# Mutating a minibinder against a plant acyl carrier protein

The target was an acyl carrier protein from a flowering plant, a member of the family that holds growing fatty acid chains. Its binding site was a largely helical surface, with hydrophobic side chains bordered by acidic ones.

Target sequence: MQAARNAIRLLRSFPPPPPAALVWVPAGSRRVSSQASAAAVLLEKQEVTDRVLDLLRSCPFIDPSKVSPTANFKNDLQLDMLDNVQVMVAVEEEFAVEIPNSEADKISSAAHLIDYIAAHPQAK

Starting binder, 67 residues: DEDDDDDEDELKRLIKEKFKRKIKELRAKAKDDDDEEEVEKKIEKYKKKFKKGADGGDFEEVIKALE

Predicted starting complex, target first:
Amino acid sequence: MQAARNAIRLLRSFPPPPPAALVWVPAGSRRVSSQASAAAVLLEKQEVTDRVLDLLRSCPFIDPSKVSPTANFKNDLQLDMLDNVQVMVAVEEEFAVEIPNSEADKISSAAHLIDYIAAHPQAK
Amino acid sequence: DEDDDDDEDELKRLIKEKFKRKIKELRAKAKDDDDEEEVEKKIEKYKKKFKKGADGGDFEEVIKALE
């Protein structure tokens, strides 16, 4: 019945989670200072929207007719858990950001994703 | 405590992390040698294995795909 419990034992003896960068200092020392980004401006929301929609339409498992700035990943695009991970990886590559799975779990729609990226100071 | 629910959530989290790492590895290699379309096919193949293993309770295949 609970095959998930057996898999936990096997996965636990498997390799640990990836060493997610040096998160011990999440905000200060690695990013040096805001001086380096003083000229950097947040991406325009329309630009983020256009790029997100292009990413979603390029996915073979996404119906391009259902892609919209407000599409819900689960309800409208019908993404599985793994499909969502694949999309988030593409987003990370497109905008040159890192989105931990804990943050990706909170992003349930294209609108939320667009807001997340538009507010992200490191997005390019 | 809440061992039953926690186990299933942790399994899902581990699967997502390993799949994400695998995608990144495959795409990093593609920049050097492989066609992007061929890499996407490999990713789809691994995704199918993960789904089949998780649905059918064949977690040996899930773990093997994580390698």

All structures and outcomes here were computer predictions, not laboratory measurements. Each design was made from, and compared with, the best so far, called the reference. Mutated residues always belong to the binder.

## Design 1: K24R and K51R

Lys24 in helix 1 touched target Val89 and paired with Glu92, while Lys51 in helix 2 paired with target Asp80 and Asp83. With arginine at both positions, predicted binding was essentially unchanged, and the starting binder remained the reference. The salt bridges survived, as expected when charge is conserved, although some packing was lost.

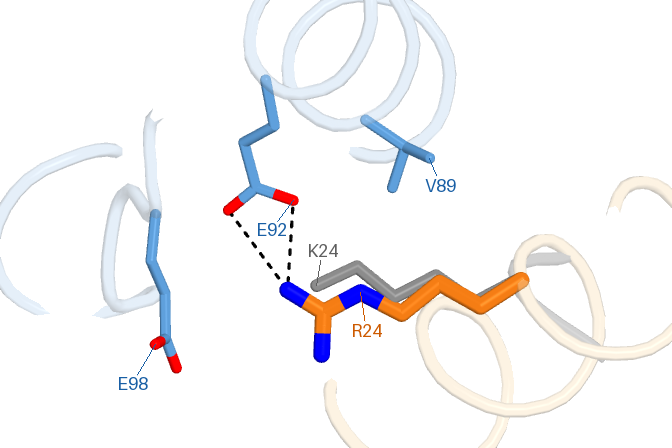
K24R near target Val89, Glu92 and Glu98, with the old side chain gray, the new one orange and target residues blue. Throughout, dashed lines are the polar contacts of just the one model drawn; only those that persist from model to model count as bonds in the text.

## Design 2: K24R and F50Y

K24R was now combined with a mutation of Phe50, which rested on target Leu82 from helix 2. The modelled interface improved, and this design became the reference. Arg24 bridged target Glu92 and Glu98, Tyr50 reached Met81 as well as Leu82, and binder Ile15 also met Leu82. Fuller burial of this hydrophobic patch may have contributed.

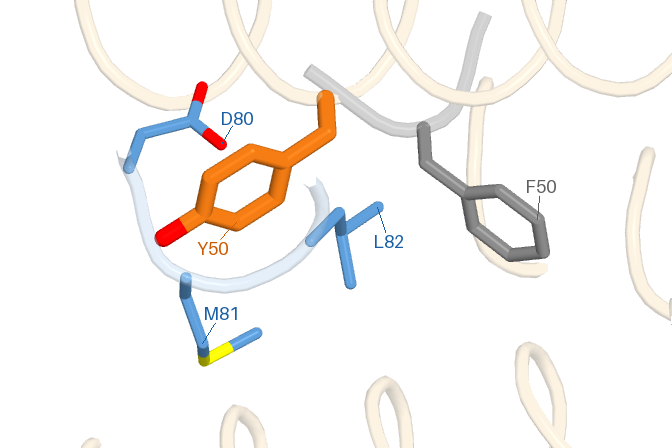
F50Y beside target Asp80, Met81 and Leu82.

## Design 3: F19W, R27G and E40N

In helix 1, Phe19 lay against target Leu82 and Val85, and Arg27 paired with Glu93. Glu40 in helix 2 now only grazed target Gln86. The design ranked lower. Trp19 hydrogen-bonded to the Leu82 backbone, but the binder shifted and Gly27 made no lasting contact. Tryptophan's bulk, the lost salt bridge or glycine's poor helix propensity could each have been responsible.

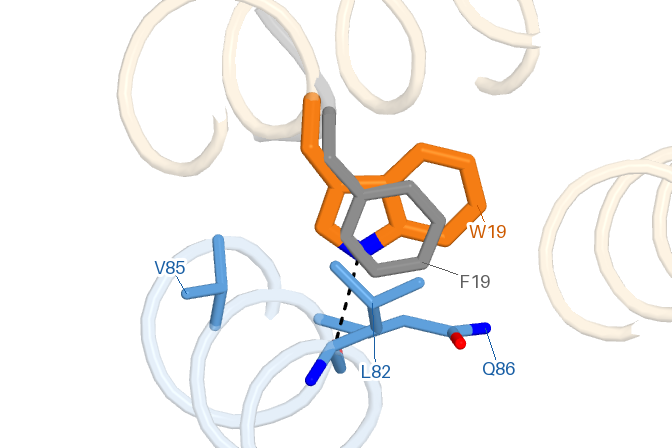
F19W near target Leu82, Val85 and Gln86, with the old binder superimposed on the new pose.

## Design 4: F19M, E44T and K51M

Phe19 was mutated along with helix 2 residues Glu44, which brushed target Phe61 and Gln86, and Lys51, now only loosely near Asp80 and Asp83. The predicted effect was negative. Met19 lost target Val85, Thr44 made no stable contact, and Met51 settled on Leu82. Flexible methionine probably covered the patch less well than a ring.

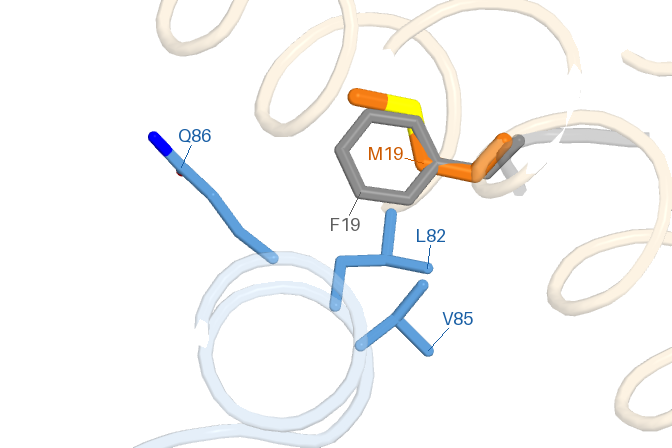
F19M with target Leu82, Val85 and Gln86.

## Design 5: K16Q, I43V and E44D

Lys16 in helix 1 lay across target Met81 and Val85 and paired with Asp105. Ile43 in helix 2 touched target Gln86, which Glu44 grazed. Predicted binding stayed about level, so the reference stood. Gln16 kept the packing and hydrogen-bonded to Asp105, suggesting that a neutral polar group could substitute for the charge. Val43 still reached Gln86; Asp44 did not.

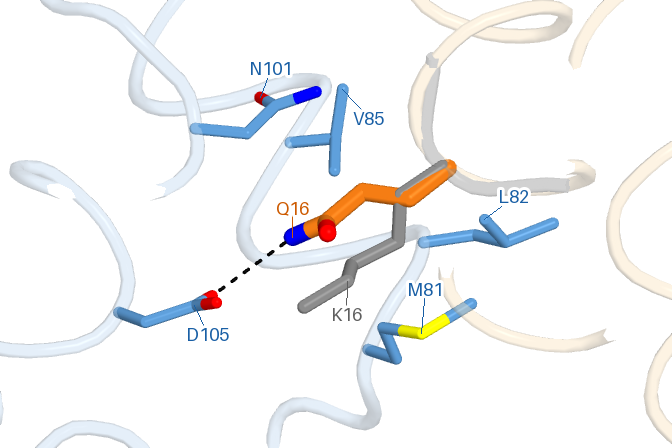
K16Q near target Met81, Val85, Asn101 and Asp105, with the old binder overlaid on the new pose.

## Design 6: F19E, R24K and Y50L

These mutations replaced the rings on target Leu82 and the arginine spanning Glu92 and Glu98. The modelled interface deteriorated. Lys24 lost Glu98, Leu50 lost target Met81, and Glu19 placed a charge against Leu82 and Val85, where shedding its water was probably costly.

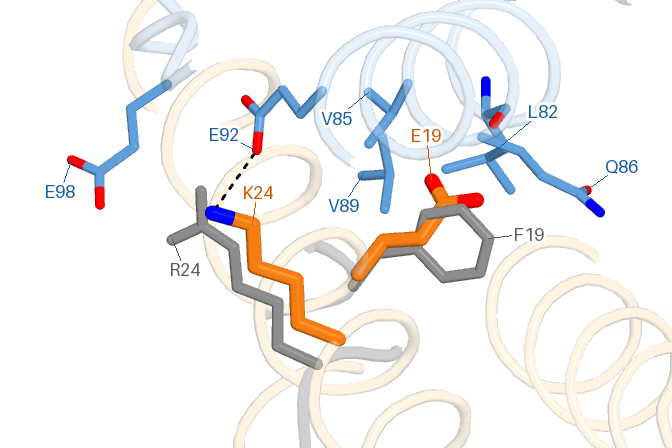
F19E and R24K with target Leu82, Val85, Glu92 and Glu98.

## Design 7: K16I and R27I

Isoleucine replaced the helix 1 partners of target Asp105 and Glu93. Together, the mutations were expected to hurt. Ile16 still covered target Met81 and Val85, and Ile27 touched Glu93, but the salt bridges disappeared. Nonpolar contact apparently could not compensate along this acidic border.

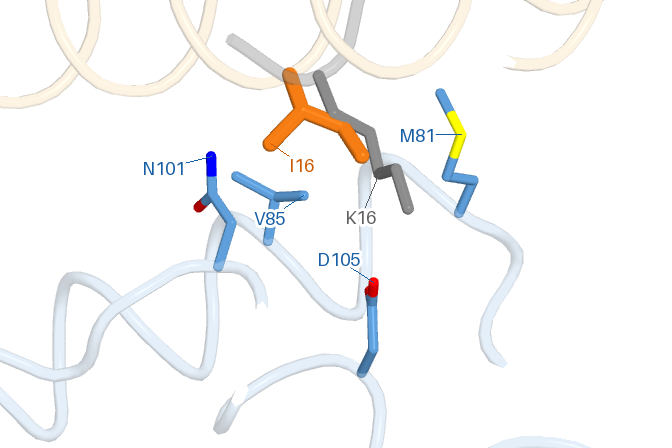
K16I beside target Met81, Val85, Asn101 and Asp105.

## Design 8: D7S and Y50F

Asp7 in helix 1 had no stable target contact, whereas Tyr50 covered target Met81 and Leu82. Predicted binding was reduced. Phe50 lost Met81, and binder Ile15 left Leu82, reversing gains seen in design 2. Because Ser7 also stayed clear of the target, the missing tyrosine hydroxyl was the likelier cause.

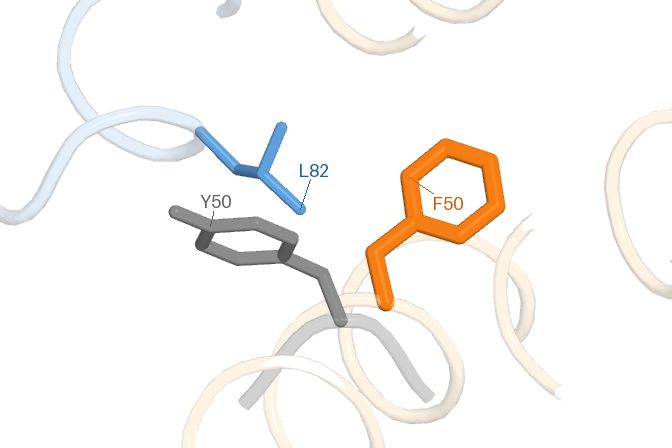
Y50F at target Leu82, with the old binder superimposed on the new pose.

## Design 9: I15L and F19L

Ile15 in helix 1 sat on target Met81 and Leu82, next to Phe19 on Leu82 and Val85. With leucine at both positions, the design ranked far lower. Leu15 lost steady contact, Leu19 kept only Leu82, and binder Lys12 left Met81. Hydrophobicity alone seemed insufficient without the matching shape.

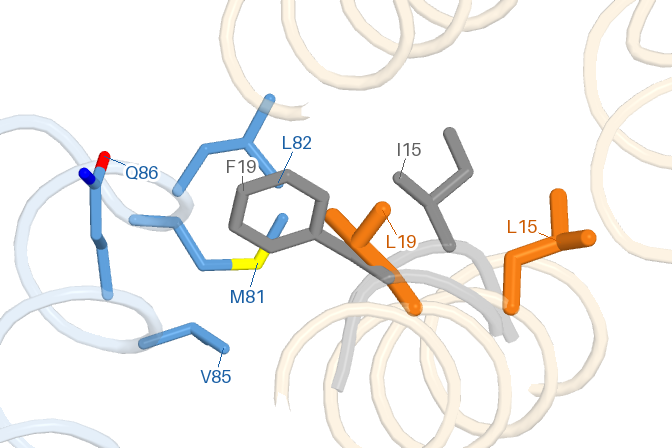
I15L and F19L near target Met81, Leu82, Val85 and Gln86.

## Design 10: I15L and E44K

The same mutation beside target Met81 and Leu82 was paired with a charge reversal at peripheral Glu44. The predicted effect was roughly neutral, and neither mutation was kept. Leu15 retained Met81, while Lys44 made no lasting contact. Leucine therefore appeared tolerable at position 15 when Phe19 remained.

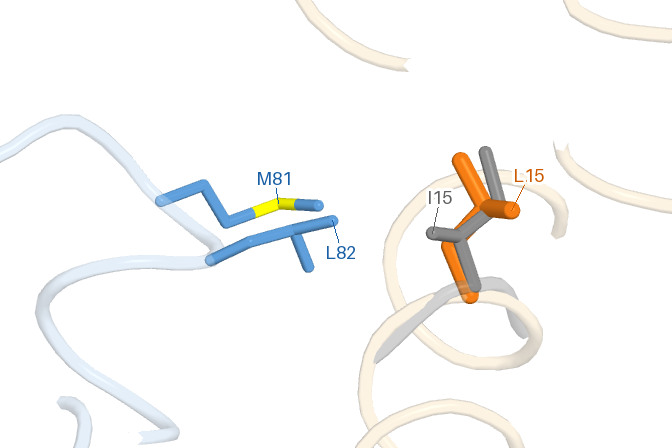
I15L against target Met81 and Leu82.

## Design 11: F19L and R24K

Here Ile15 was left intact, while Phe19, on target Leu82 and Val85, and Arg24, beside Glu92 and Glu98, were mutated. The predicted effect was negative. Both new residues kept those partners, although Ile15 slipped off Leu82. The contacts explained little, but the smaller Leu19 may have supported its neighbor less well.

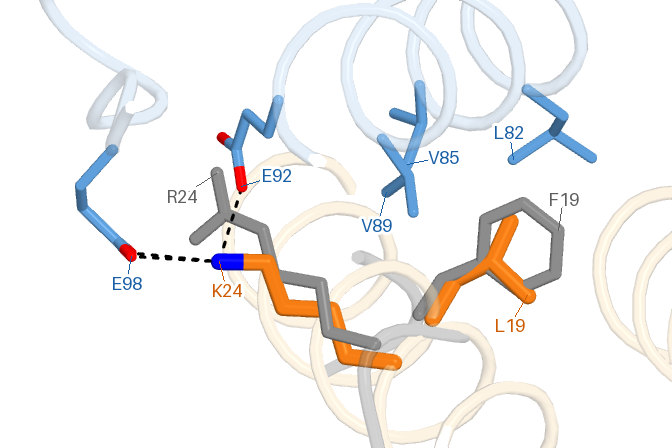
F19L and R24K near target Leu82, Val85, Glu92 and Glu98, with the old binder overlaid on the new pose.

## Design 12: K12R, F19M and K20R

Phe19 was mutated with helix 1 neighbors Lys12, which touched target Met81, and Lys20, which engaged Val89, Glu92 and the Ile99 backbone. The modelled interface deteriorated sharply. The binder shifted, Arg12 scarcely reached Met81, and Arg20 exchanged its partners for target Val85 and Asn101. Arginine's broader tip may not have fitted Lys20's niche, although losing Phe19 could also have mattered.

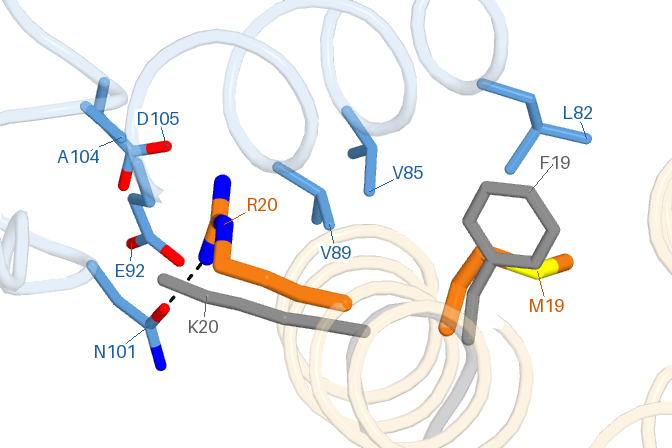
K20R and F19M with target Leu82, Val85, Val89, Glu92 and Asn101.

## Design 13: E40Q and K51R

Both helix 2 residues made only glancing contact, Glu40 with target Gln86 and Lys51 with Asp80 and Asp83. Predicted binding was improved, making this the new reference. Gln40 touched target Pro60 and hydrogen-bonded to Gln86, while Arg51 formed salt bridges with the aspartates. Removing negative charge and extending a positive side chain plausibly suited the acidic surface, though neither was tested alone.

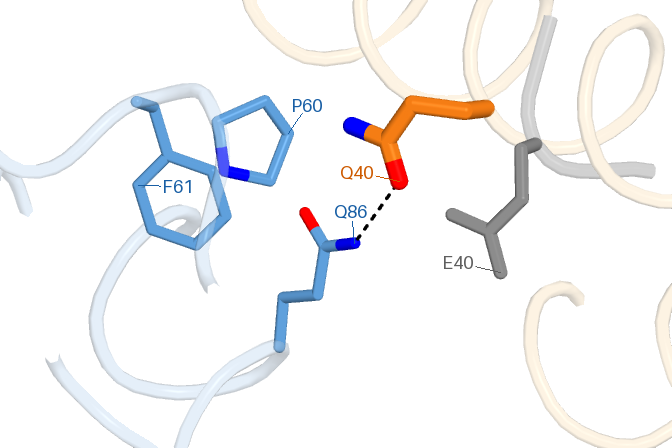
E40Q near target Pro60, Phe61 and Gln86.

## Design 14: F19W and Q40L

Tryptophan again replaced Phe19 over target Leu82 and Val85, and leucine replaced Gln40 at Pro60 and Gln86. Predicted binding was greatly reduced. Trp19 again bonded to the Leu82 backbone, but binder Lys12 and Ile15 lost their hold on target Met81, perhaps displaced by the larger ring. Leu40 could not preserve the hydrogen bond to Gln86.

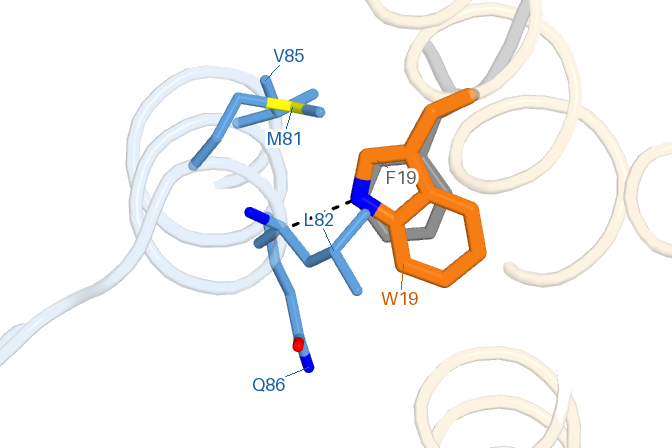
F19W with target Met81, Leu82, Val85 and Gln86.

## Design 15: E10A, I23V and E67Q

Ile23 in helix 1 touched target Gln86 and Val89, while Glu10 in the same helix and terminal Glu67 had no stable contacts. The design ranked higher and became the reference. Val23 kept only Val89, and binder Phe19 now reached Gln86. Ala10 and Gln67 remained outside the interface. The smaller valine may have allowed closer seating, or reduced negative charge may have eased repulsion.

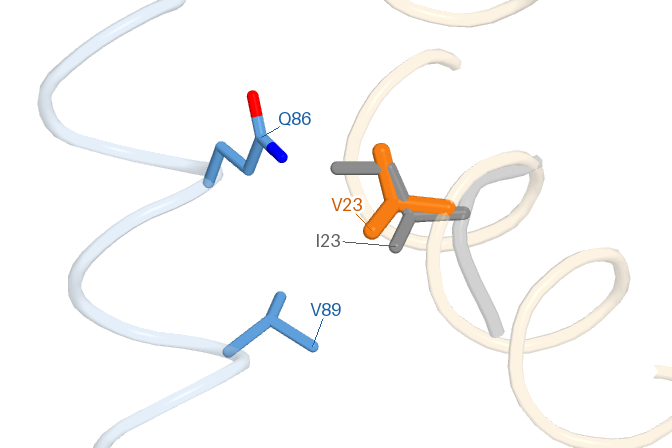
I23V beside target Gln86 and Val89.

## Design 16: K16I and R27M

Nonpolar residues replaced Lys16, paired with target Asp105, and Arg27, paired with Glu93. The mutations were expected to hurt, and the reference was retained. Ile16 kept its packing and Met27 moved onto target Val89, but neither could form a salt bridge. Binder Lys31 took over Glu93, apparently without making up the loss.

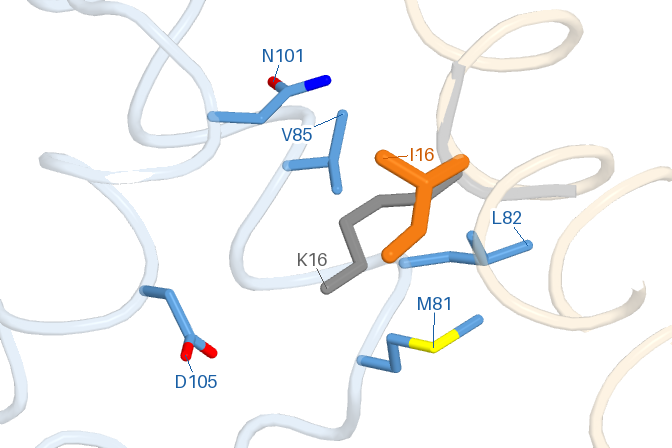
K16I near target Met81, Val85, Asn101 and Asp105.

## The final binder

Design 15 was the best overall, carrying E10A, I23V, K24R, E40Q, F50Y, K51R and E67Q. It ranked far higher than the starting binder, and its interface was predicted with confidence.

Final sequence: DEDDDDDEDALKRLIKEKFKRKVRELRAKAKDDDDEEEVQKKIEKYKKKYRKGADGGDFEEVIKALQ

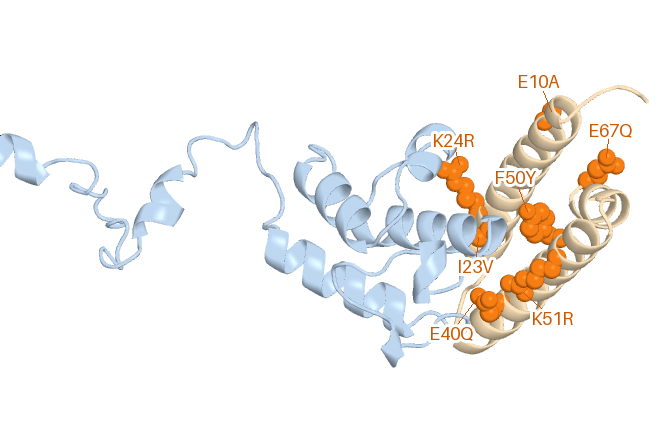
The final complex, with the target pale blue, the binder pale orange and side chains that differ from the start as orange spheres.

## What this target wants from a binder

The predictions favored close hydrophobic packing on target Met81, Leu82, Val85 and Val89, supplied by binder Ile15, Phe19, Val23 and Tyr50 and the aliphatic stems of nearby lysines. Every design replacing Phe19 ranked lower, although each carried other mutations too.

Around this core, they favored positive side chains: binder Lys16 for target Asp105, Lys20 and Arg24 for Glu92, Arg27 for Glu93, and Lys47 and Arg51 for the Asp80 and Asp83 region. Polar glutamine appeared acceptable at position 16 and suited position 40, facing target Gln86.

The predictions argued against resizing or charging position 19, replacing Tyr50, or putting nonpolar residues at positions 16, 27 and 40. Even exchanging lysine for arginine warranted caution at position 20, which also bonded to the target backbone.